Client: The target is lactoylglutathione lyase from Bacillota.

Target sequence: MGIIDGKTICQVALVVKDLDKTVEEYAKLFGVPKPEAFRVPEESVAHTQFKGAPSKTRARLAVFDLGQVVLEITEPDEEPSSWKDFLEKNGDGIHHIAFMTDDRDAAVKYFEKNDMPVRHYGEYEGGNYTVFDSKEKLGTFVQVKYEPKK

Starting minibinder: MELGKELSEEELGGELASEEELEELVREGLIEVSYDPDSNELVVRQRTEEADYTLRAPADRAALVYDSEGDLVLVQRVQGYTIRNRLRIRRR

Predicted structure:
Amino acid sequence: MGIIDGKTICQVALVVKDLDKTVEEYAKLFGVPKPEAFRVPEESVAHTQFKGAPSKTRARLAVFDLGQVVLEITEPDEEPSSWKDFLEKNGDGIHHIAFMTDDRDAAVKYFEKNDMPVRHYGEYEGGNYTVFDSKEKLGTFVQVKYEPKK
Amino acid sequence: MELGKELSEEELGGELASEEELEELVREGLIEVSYDPDSNELVVRQRTEEADYTLRAPADRAALVYDSEGDLVLVQRVQGYTIRNRLRIRRR
Repeated sequence: MGIIDGKTICQVALVVKDLDKTVEEYAKLFGVPKPEAFRVPEESVAHTQFKGAPSKTRARLAVFDLGQVVLEITEPDEEPSSWKDFLEKNGDGIHHIAFMTDDRDAAVKYFEKNDMPVRHYGEYEGGNYTVFDSKEKLGTFVQVKYEPKK
Repeated sequence: MELGKELSEEELGGELASEEELEELVREGLIEVSYDPDSNELVVRQRTEEADYTLRAPADRAALVYDSEGDLVLVQRVQGYTIRNRLRIRRR
């Protein structure tokens, strides 16, 4: 059994300099109205960490539902984050793909053992997400999302 | 079918549009609203001179609401996100 069931793929995520412009273009492409942008939760909810240090990022996001996966688009703010670091180094692009997991601890243990330590972590109402430093070995950052039941 | 039964009051972020309100919008040709029983989806279509938009969402996790500014919004929950799509329709 693999550590991640690839059929739980749930997200493709972009980082961009100009969220509003990009969302407008995707809304046209998909033939849907623009989704409203929102922000990473306040620090008291998000508990965001980047490379092991707390971050107060309130990055802006918008999401399109594509069926099995969502397209997440993030515009970083000035606070440290995986998104800001990526944008500064690469410009606009695909930041990560994401999978749902039922066992975050096992995923973290596997990725750390394989030299892909946690790069970015955050919480939201109902769950958390963990971005691994996987770009060298896997071609992109891999994220796992964990949403406990009840 | 009851729309949005899995959505919390916070996720809705407004007042549910009544059946009467939605029927009036449909009658005036401002939107099309239907239910697909095979997929259990709410289907909303909006056609204007400039665009032809169609949104499909699981009926249990989607609703049409008027927000605090009086705009009609399709709200749905997807993977822990609350997605809001404005339909450019003001409450009467």

Consultant: All structures and binding effects discussed here are computed predictions, not measurements.

Client: What happens if the binder's Leu55 goes to Arg and Ile83 to Leu?

Consultant: Predicted binding is reduced, so the starting design stays. Leu55, on strand 3, originally rests against the target's Val32 and Pro33, and Ile83, on strand 6, against its Val63. The variant cannot be placed reliably on the target. Either swap could disturb these nonpolar contacts.

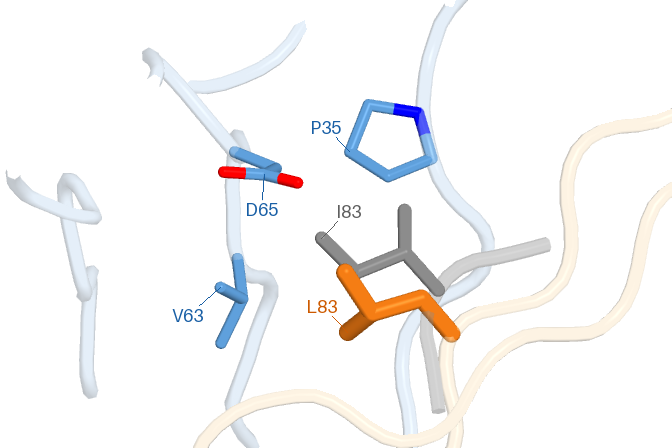
Ile83 to Leu, with the old side chain in gray, the new one in orange, and target residues Pro35, Val63 and Asp65 in blue. Dashes in these pictures mark polar contacts in a single prediction; the discussion ignores those that don't recur across predictions.

Client: What about Gln76 to Glu, on the binder's strand 5?

Consultant: It comes out far ahead in the prediction and becomes the best design so far. Gln76 only grazes the target's Asp65, whereas Glu76 lies against it, although two negative charges should repel. Elsewhere, binder Glu10 no longer sits near the like-charged target Glu125, which may help, but binder Tyr81 loses contact with target Val70, and binder Asn85 loses its hydrogen bond to the backbone of target Pro33. The contacts don't readily explain so large a gain.

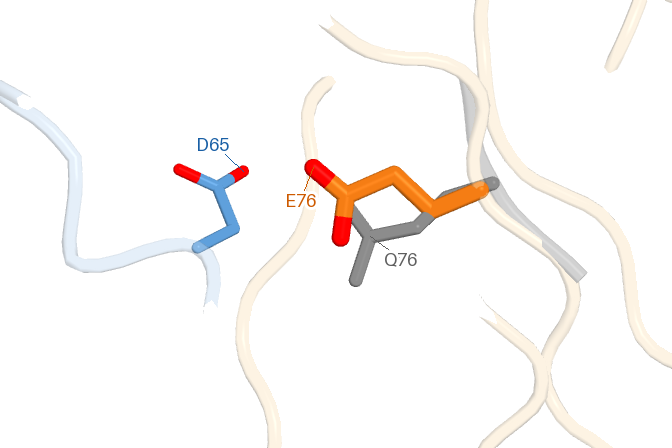
Gln76 to Glu, beside target Asp65.

Client: Keeping Glu76, how do Tyr81 to Phe and Asn85 to Phe fare on strand 6?

Consultant: Predicted binding is about unchanged, and neither swap is kept. Phe81 still touches the target's Phe38 and Val63, but without the hydroxyl it gives up hydrogen bonds to the target's Gln11 and Glu72. Phe85 covers the target loop from Pro33 to Pro35, which Asn85 hardly reaches. Binder Arg61 also gains a salt bridge to target Asp65, while binder Leu55 leaves target Val32. Gains and losses may cancel.

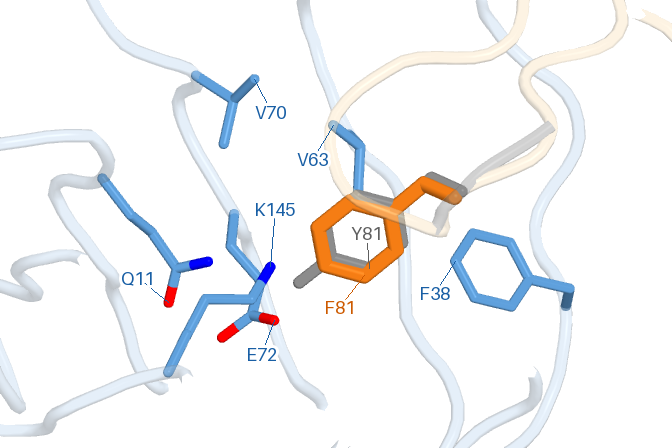
Tyr81 to Phe, among target residues including Gln11, Phe38, Val63 and Glu72.

Client: And the binder's Ile83 to Arg?

Consultant: That is a much poorer predicted binder. Ile83 sits against the target's Val63, and with Arg there is no dependable bound arrangement to inspect. A long, charged side chain probably suits this nonpolar spot badly.

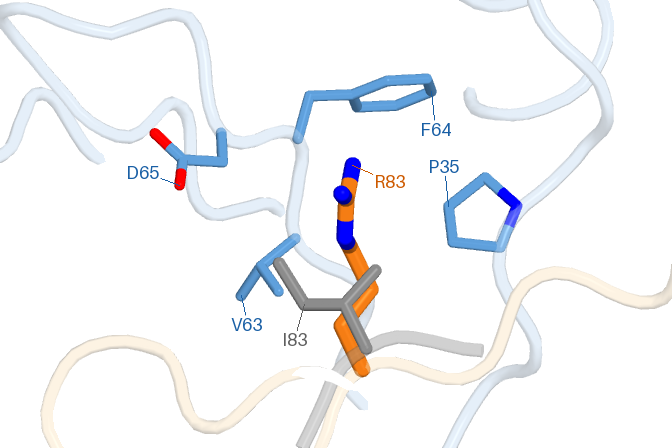
Ile83 to Arg, with target Pro35, Val63, Phe64 and Asp65.

Client: What does Ile83 to Leu do alone?

Consultant: It falls far behind in the prediction, so Ile83 stays. Leu touches the target's Val63 just as Ile does, so the contacts offer no explanation. Since both Leu and Arg lose, I infer that the shape of Ile, branched close to the backbone and well suited to a strand, matters along with its nonpolar character.

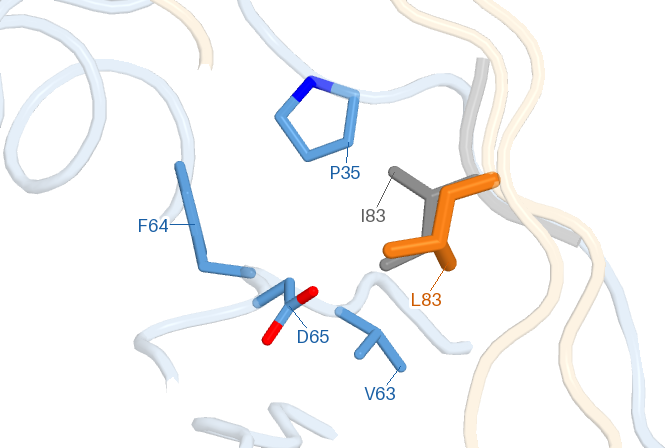
Ile83 to Leu, with target Pro35, Val63, Phe64 and Asp65.

Client: How about Thr54 to Ile with Pro58 to Ala, on the binder's strand 3?

Consultant: Predicted binding is reduced, and the pair is dropped. The backbone of Thr54 hydrogen-bonds to that of the target's Gly31, while Ile54 only brushes Gly31 and Val32. Ala58 loses proline's faint contact with target Asp65. The strand may shift, though either swap could be responsible.

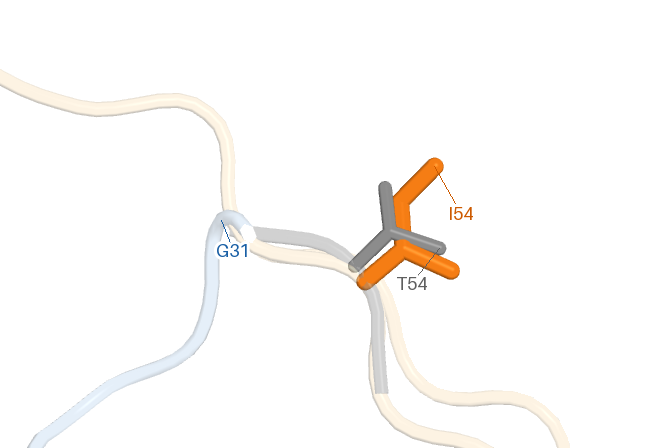
Thr54 to Ile, beside target Gly31.

Client: Suppose the binder takes Tyr53 to Trp and Glu76 to Tyr?

Consultant: This variant comes out far behind in the prediction. On strand 3, Trp53 keeps tyrosine's contacts with the target's Val32 and Pro33 and adds Gly31. Tyr76 lies against target Asp65 without the charge conflict. Both look reasonable, yet binder Thr54 loses its backbone bond to target Gly31. Perhaps the added bulk displaces that strand.

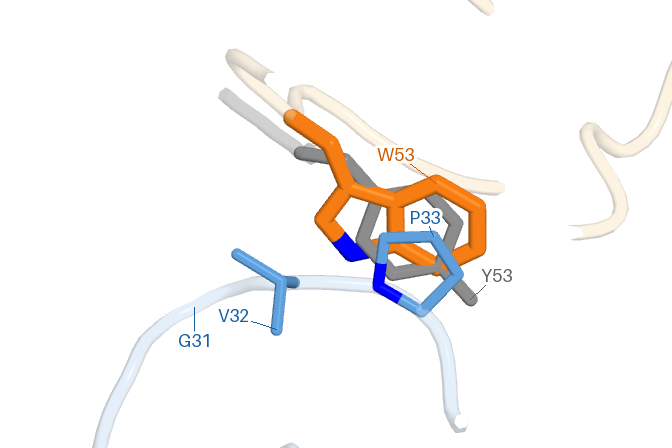
Tyr53 to Trp, with target Gly31, Val32 and Pro33.

Client: What about the binder's Asn85 to Val?

Consultant: Predicted binding stays about level, so Asn85 remains. Val85 makes firmer nonpolar contact with the target's Pro33 and Pro35. However, binder Tyr53 slips off target Val32 and the bond from binder Thr54 to target Gly31 disappears, which may offset the closer fit.

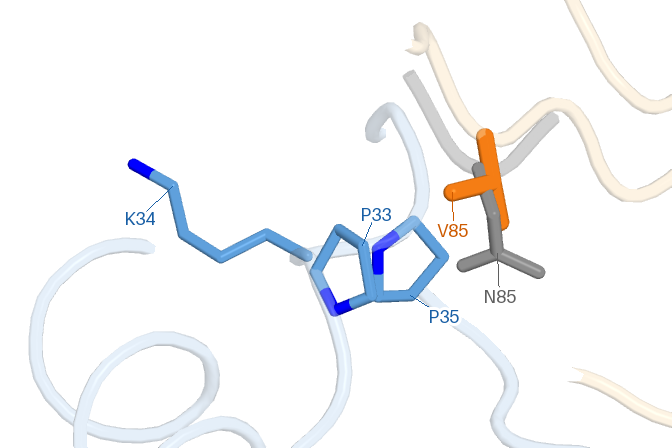
Asn85 to Val, with target Pro33, Lys34 and Pro35.

Client: And Tyr53 to Phe together with Arg77 to Lys?

Consultant: That makes a poorer predicted binder, and neither is retained. Phe53 meets the target's Val32 and Pro33 as Tyr does, while Lys77, on strand 5, loses arginine's light touch on target Glu125. Binder Glu11 now approaches that same acidic residue, and binder Thr54 again loses its backbone bond. Either effect could contribute, and the swaps can't be separated.

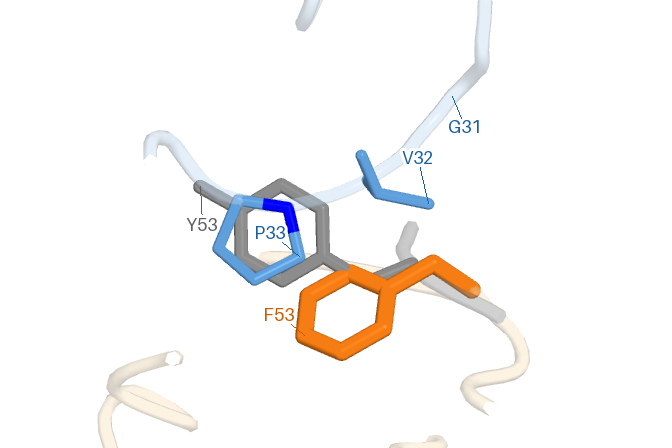
Tyr53 to Phe, with target Gly31, Val32 and Pro33.

Client: What comes of Asp71 to Glu, on the binder's strand 5?

Consultant: It comes out behind in the prediction, so Asp71 stays. Neither side chain has a lasting contact with the target, and the only addition is binder Tyr53 touching target Gly31. The contacts leave this loss unexplained.

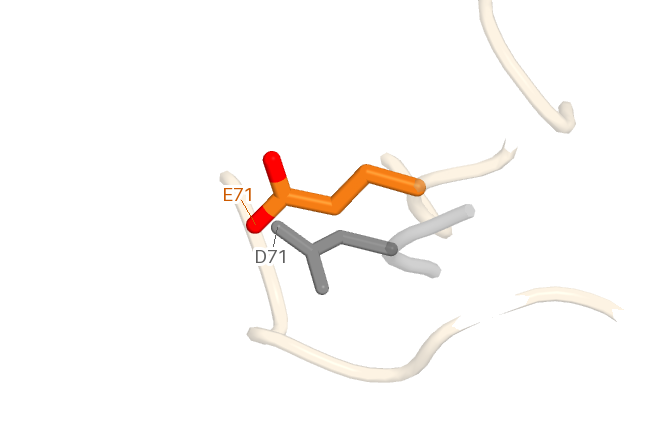
Asp71 to Glu, with no target residue near enough to be drawn.

Client: How does the binder's Asn85 to Gln do?

Consultant: Predicted binding is improved, making this the best design so far. Where Asn85 only skims the target loop, Gln85 rests against Pro33 and Pro35 and hydrogen-bonds to the Pro33 backbone. Its extra methylene probably brings the amide within reach. Val and Phe also touch this loop but cannot form that bond, which may be why their variants only draw level.

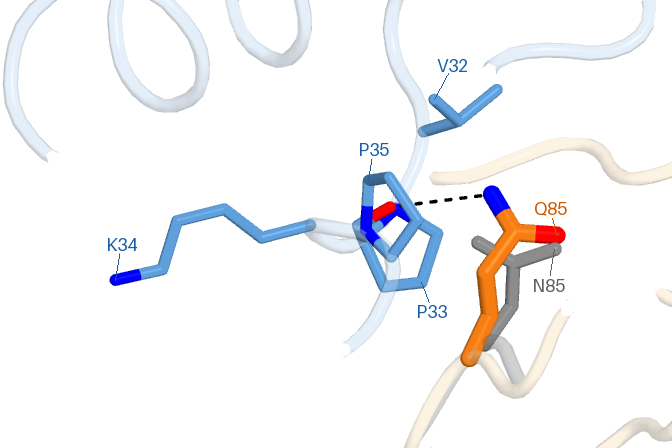
Asn85 to Gln, with target Val32, Pro33, Lys34 and Pro35.

Client: With Glu76 and Gln85 in the binder, what about Pro58 to Val?

Consultant: The result is a poorer predicted binder, so Pro58 stays. Proline's glancing contact with the target's Asp65 is gone. Binder Asp67 also ceases to sit near the like-charged target Glu36, which should if anything help. The contacts say little here, though proline's rigidity may support the binder's local shape.

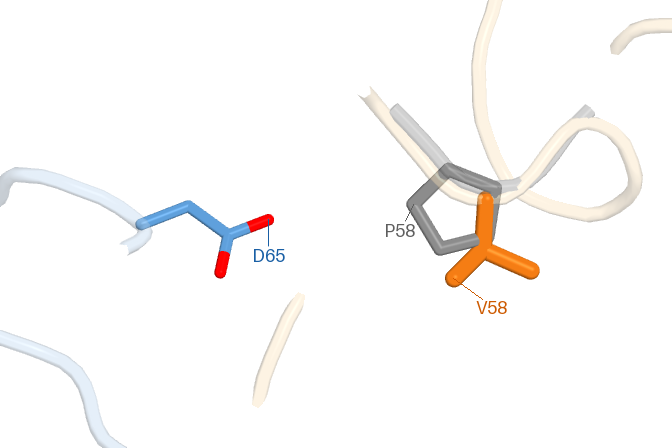
Pro58 to Val, with target Asp65.

Client: And Gly80 to Tyr, in the binder's loop between strands 5 and 6?

Consultant: Predicted binding is greatly reduced. Gly80 lies just within reach of the target's Tyr124 and Glu147, and the Tyr variant has no trustworthy placement. There may be no room for a ring, or the turn may need backbone angles that glycine adopts most easily.

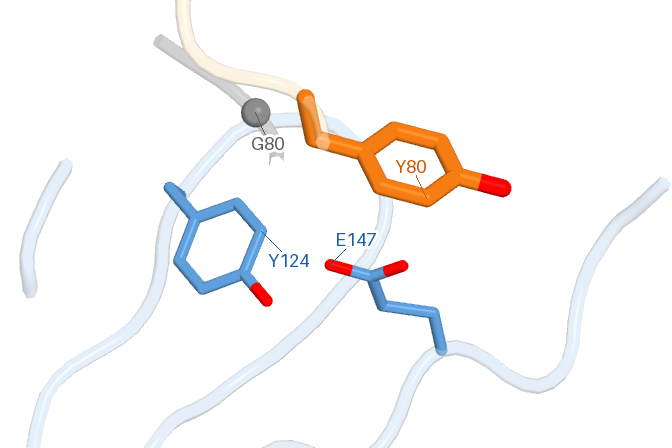
Gly80 to Tyr, with target Tyr124 and Glu147.

Client: What if the binder's Ser34 goes to Val and Glu76 to Tyr?

Consultant: The pair comes out behind in the prediction and is set aside. Position 34, on strand 1, has no consistent target contact with either side chain. Tyr76 takes over from Glu against target Asp65, and binder Thr54 loses its backbone bond to target Gly31. That echoes the earlier Tyr76 variant, but an effect of Val34 on the fold can't be excluded.

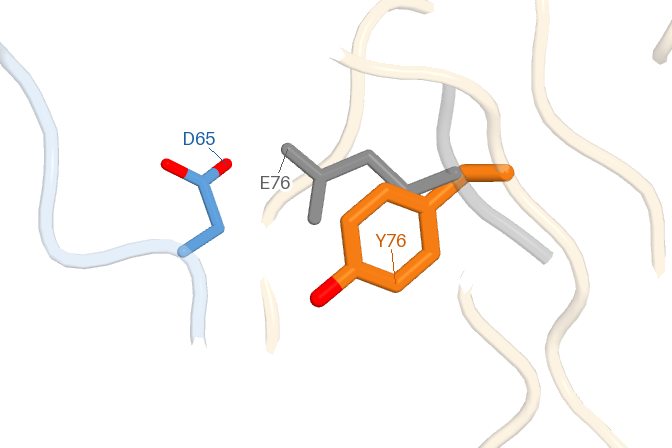
Glu76 to Tyr, beside target Asp65.

Client: And Glu76 to Tyr combined with Gln85 to Ile?

Consultant: This is a far poorer predicted binder. Tyr76 still meets the target's Asp65, and Ile85 its Pro33 and Pro35, but glutamine's hydrogen bond is lost. Binder Thr54 loses its bond to target Gly31 and binder Ile83 its contact with Asp65, although binder Gln79 gains a hydrogen bond to the backbone of target Gln68. The larger drop than with Val34 and Tyr76 fits a useful role for Gln85, without isolating it.

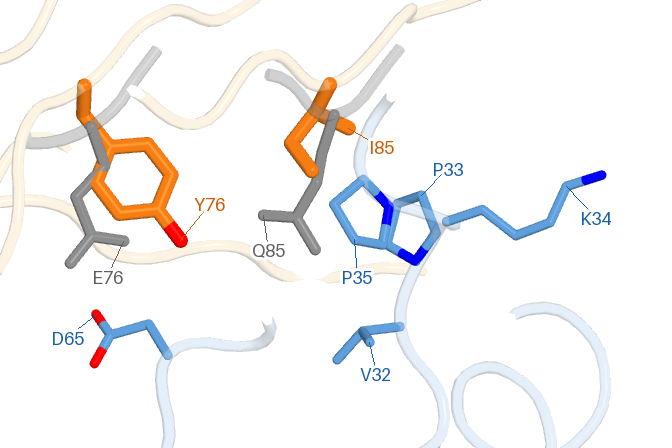
Gln85 to Ile and Glu76 to Tyr, with target Val32, Pro33, Lys34, Pro35 and Asp65.

Client: What about Asp52 to Asn and Val78 to Ile in the binder?

Consultant: This variant is a better predicted binder, and both swaps are kept. On strand 3, Asn52 only grazes the target's Gly31, as Asp does. On strand 5, Val78 touches the target's Asp65 and Val70, while Ile78 keeps only Val70. Binder Asp67 also no longer sits near target Glu36. Less negative charge or a fuller nonpolar fit could help, but neither swap can take the credit alone.

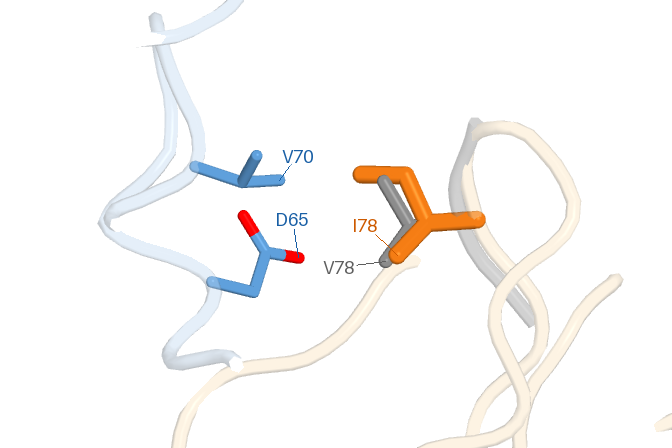
Val78 to Ile, with target Asp65 and Val70.

Client: Which design is best overall?

Consultant: The one carrying Asp52 to Asn, Gln76 to Glu, Val78 to Ile and Asn85 to Gln. It is a far better predicted binder than the start, with a confidently modelled interface.

Its sequence: MELGKELSEEELGGELASEEELEELVREGLIEVSYDPDSNELVVRQRTEEANYTLRAPADRAALVYDSEGDLVLVERIQGYTIRQRLRIRRR

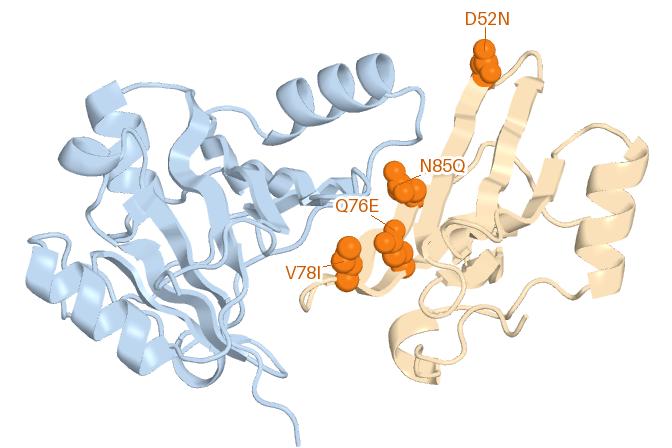
The whole final complex, with the target in pale blue, the binder in pale orange and the side chains that differ from the start as orange spheres.

Client: So what does this target want from a binder?

Consultant: The predictions favor nonpolar cover for its loop and strands, secured by hydrogen bonds to its backbone. Along the loop, binder Tyr53 and Leu55 cover target Val32 and Pro33, while binder Thr54 and Arg84 bond backbone to backbone with target Gly31 and Glu36, respectively. Arg84 adds a salt bridge to Glu36. At binder position 85, Gln is favored, apparently because it both touches the prolines and donates a hydrogen bond.

On the target's strands, Val70 meets binder Ile78, and Val63 meets binder Ile83 and the ring of Tyr81, whose hydroxyl is never tested alone. Binder Gln79 hydrogen-bonds with target Cys10 and Lys145. Glu is favored at binder position 76, despite the target's nearby Asp65.

In the binder, the predictions argue against Leu or Arg at 83, Tyr at 80, Val at 58 and Glu at 71, and every combination containing Tyr76 falls behind. They also favor preserving Thr54's backbone bond to the target, since no variant that loses it comes out ahead.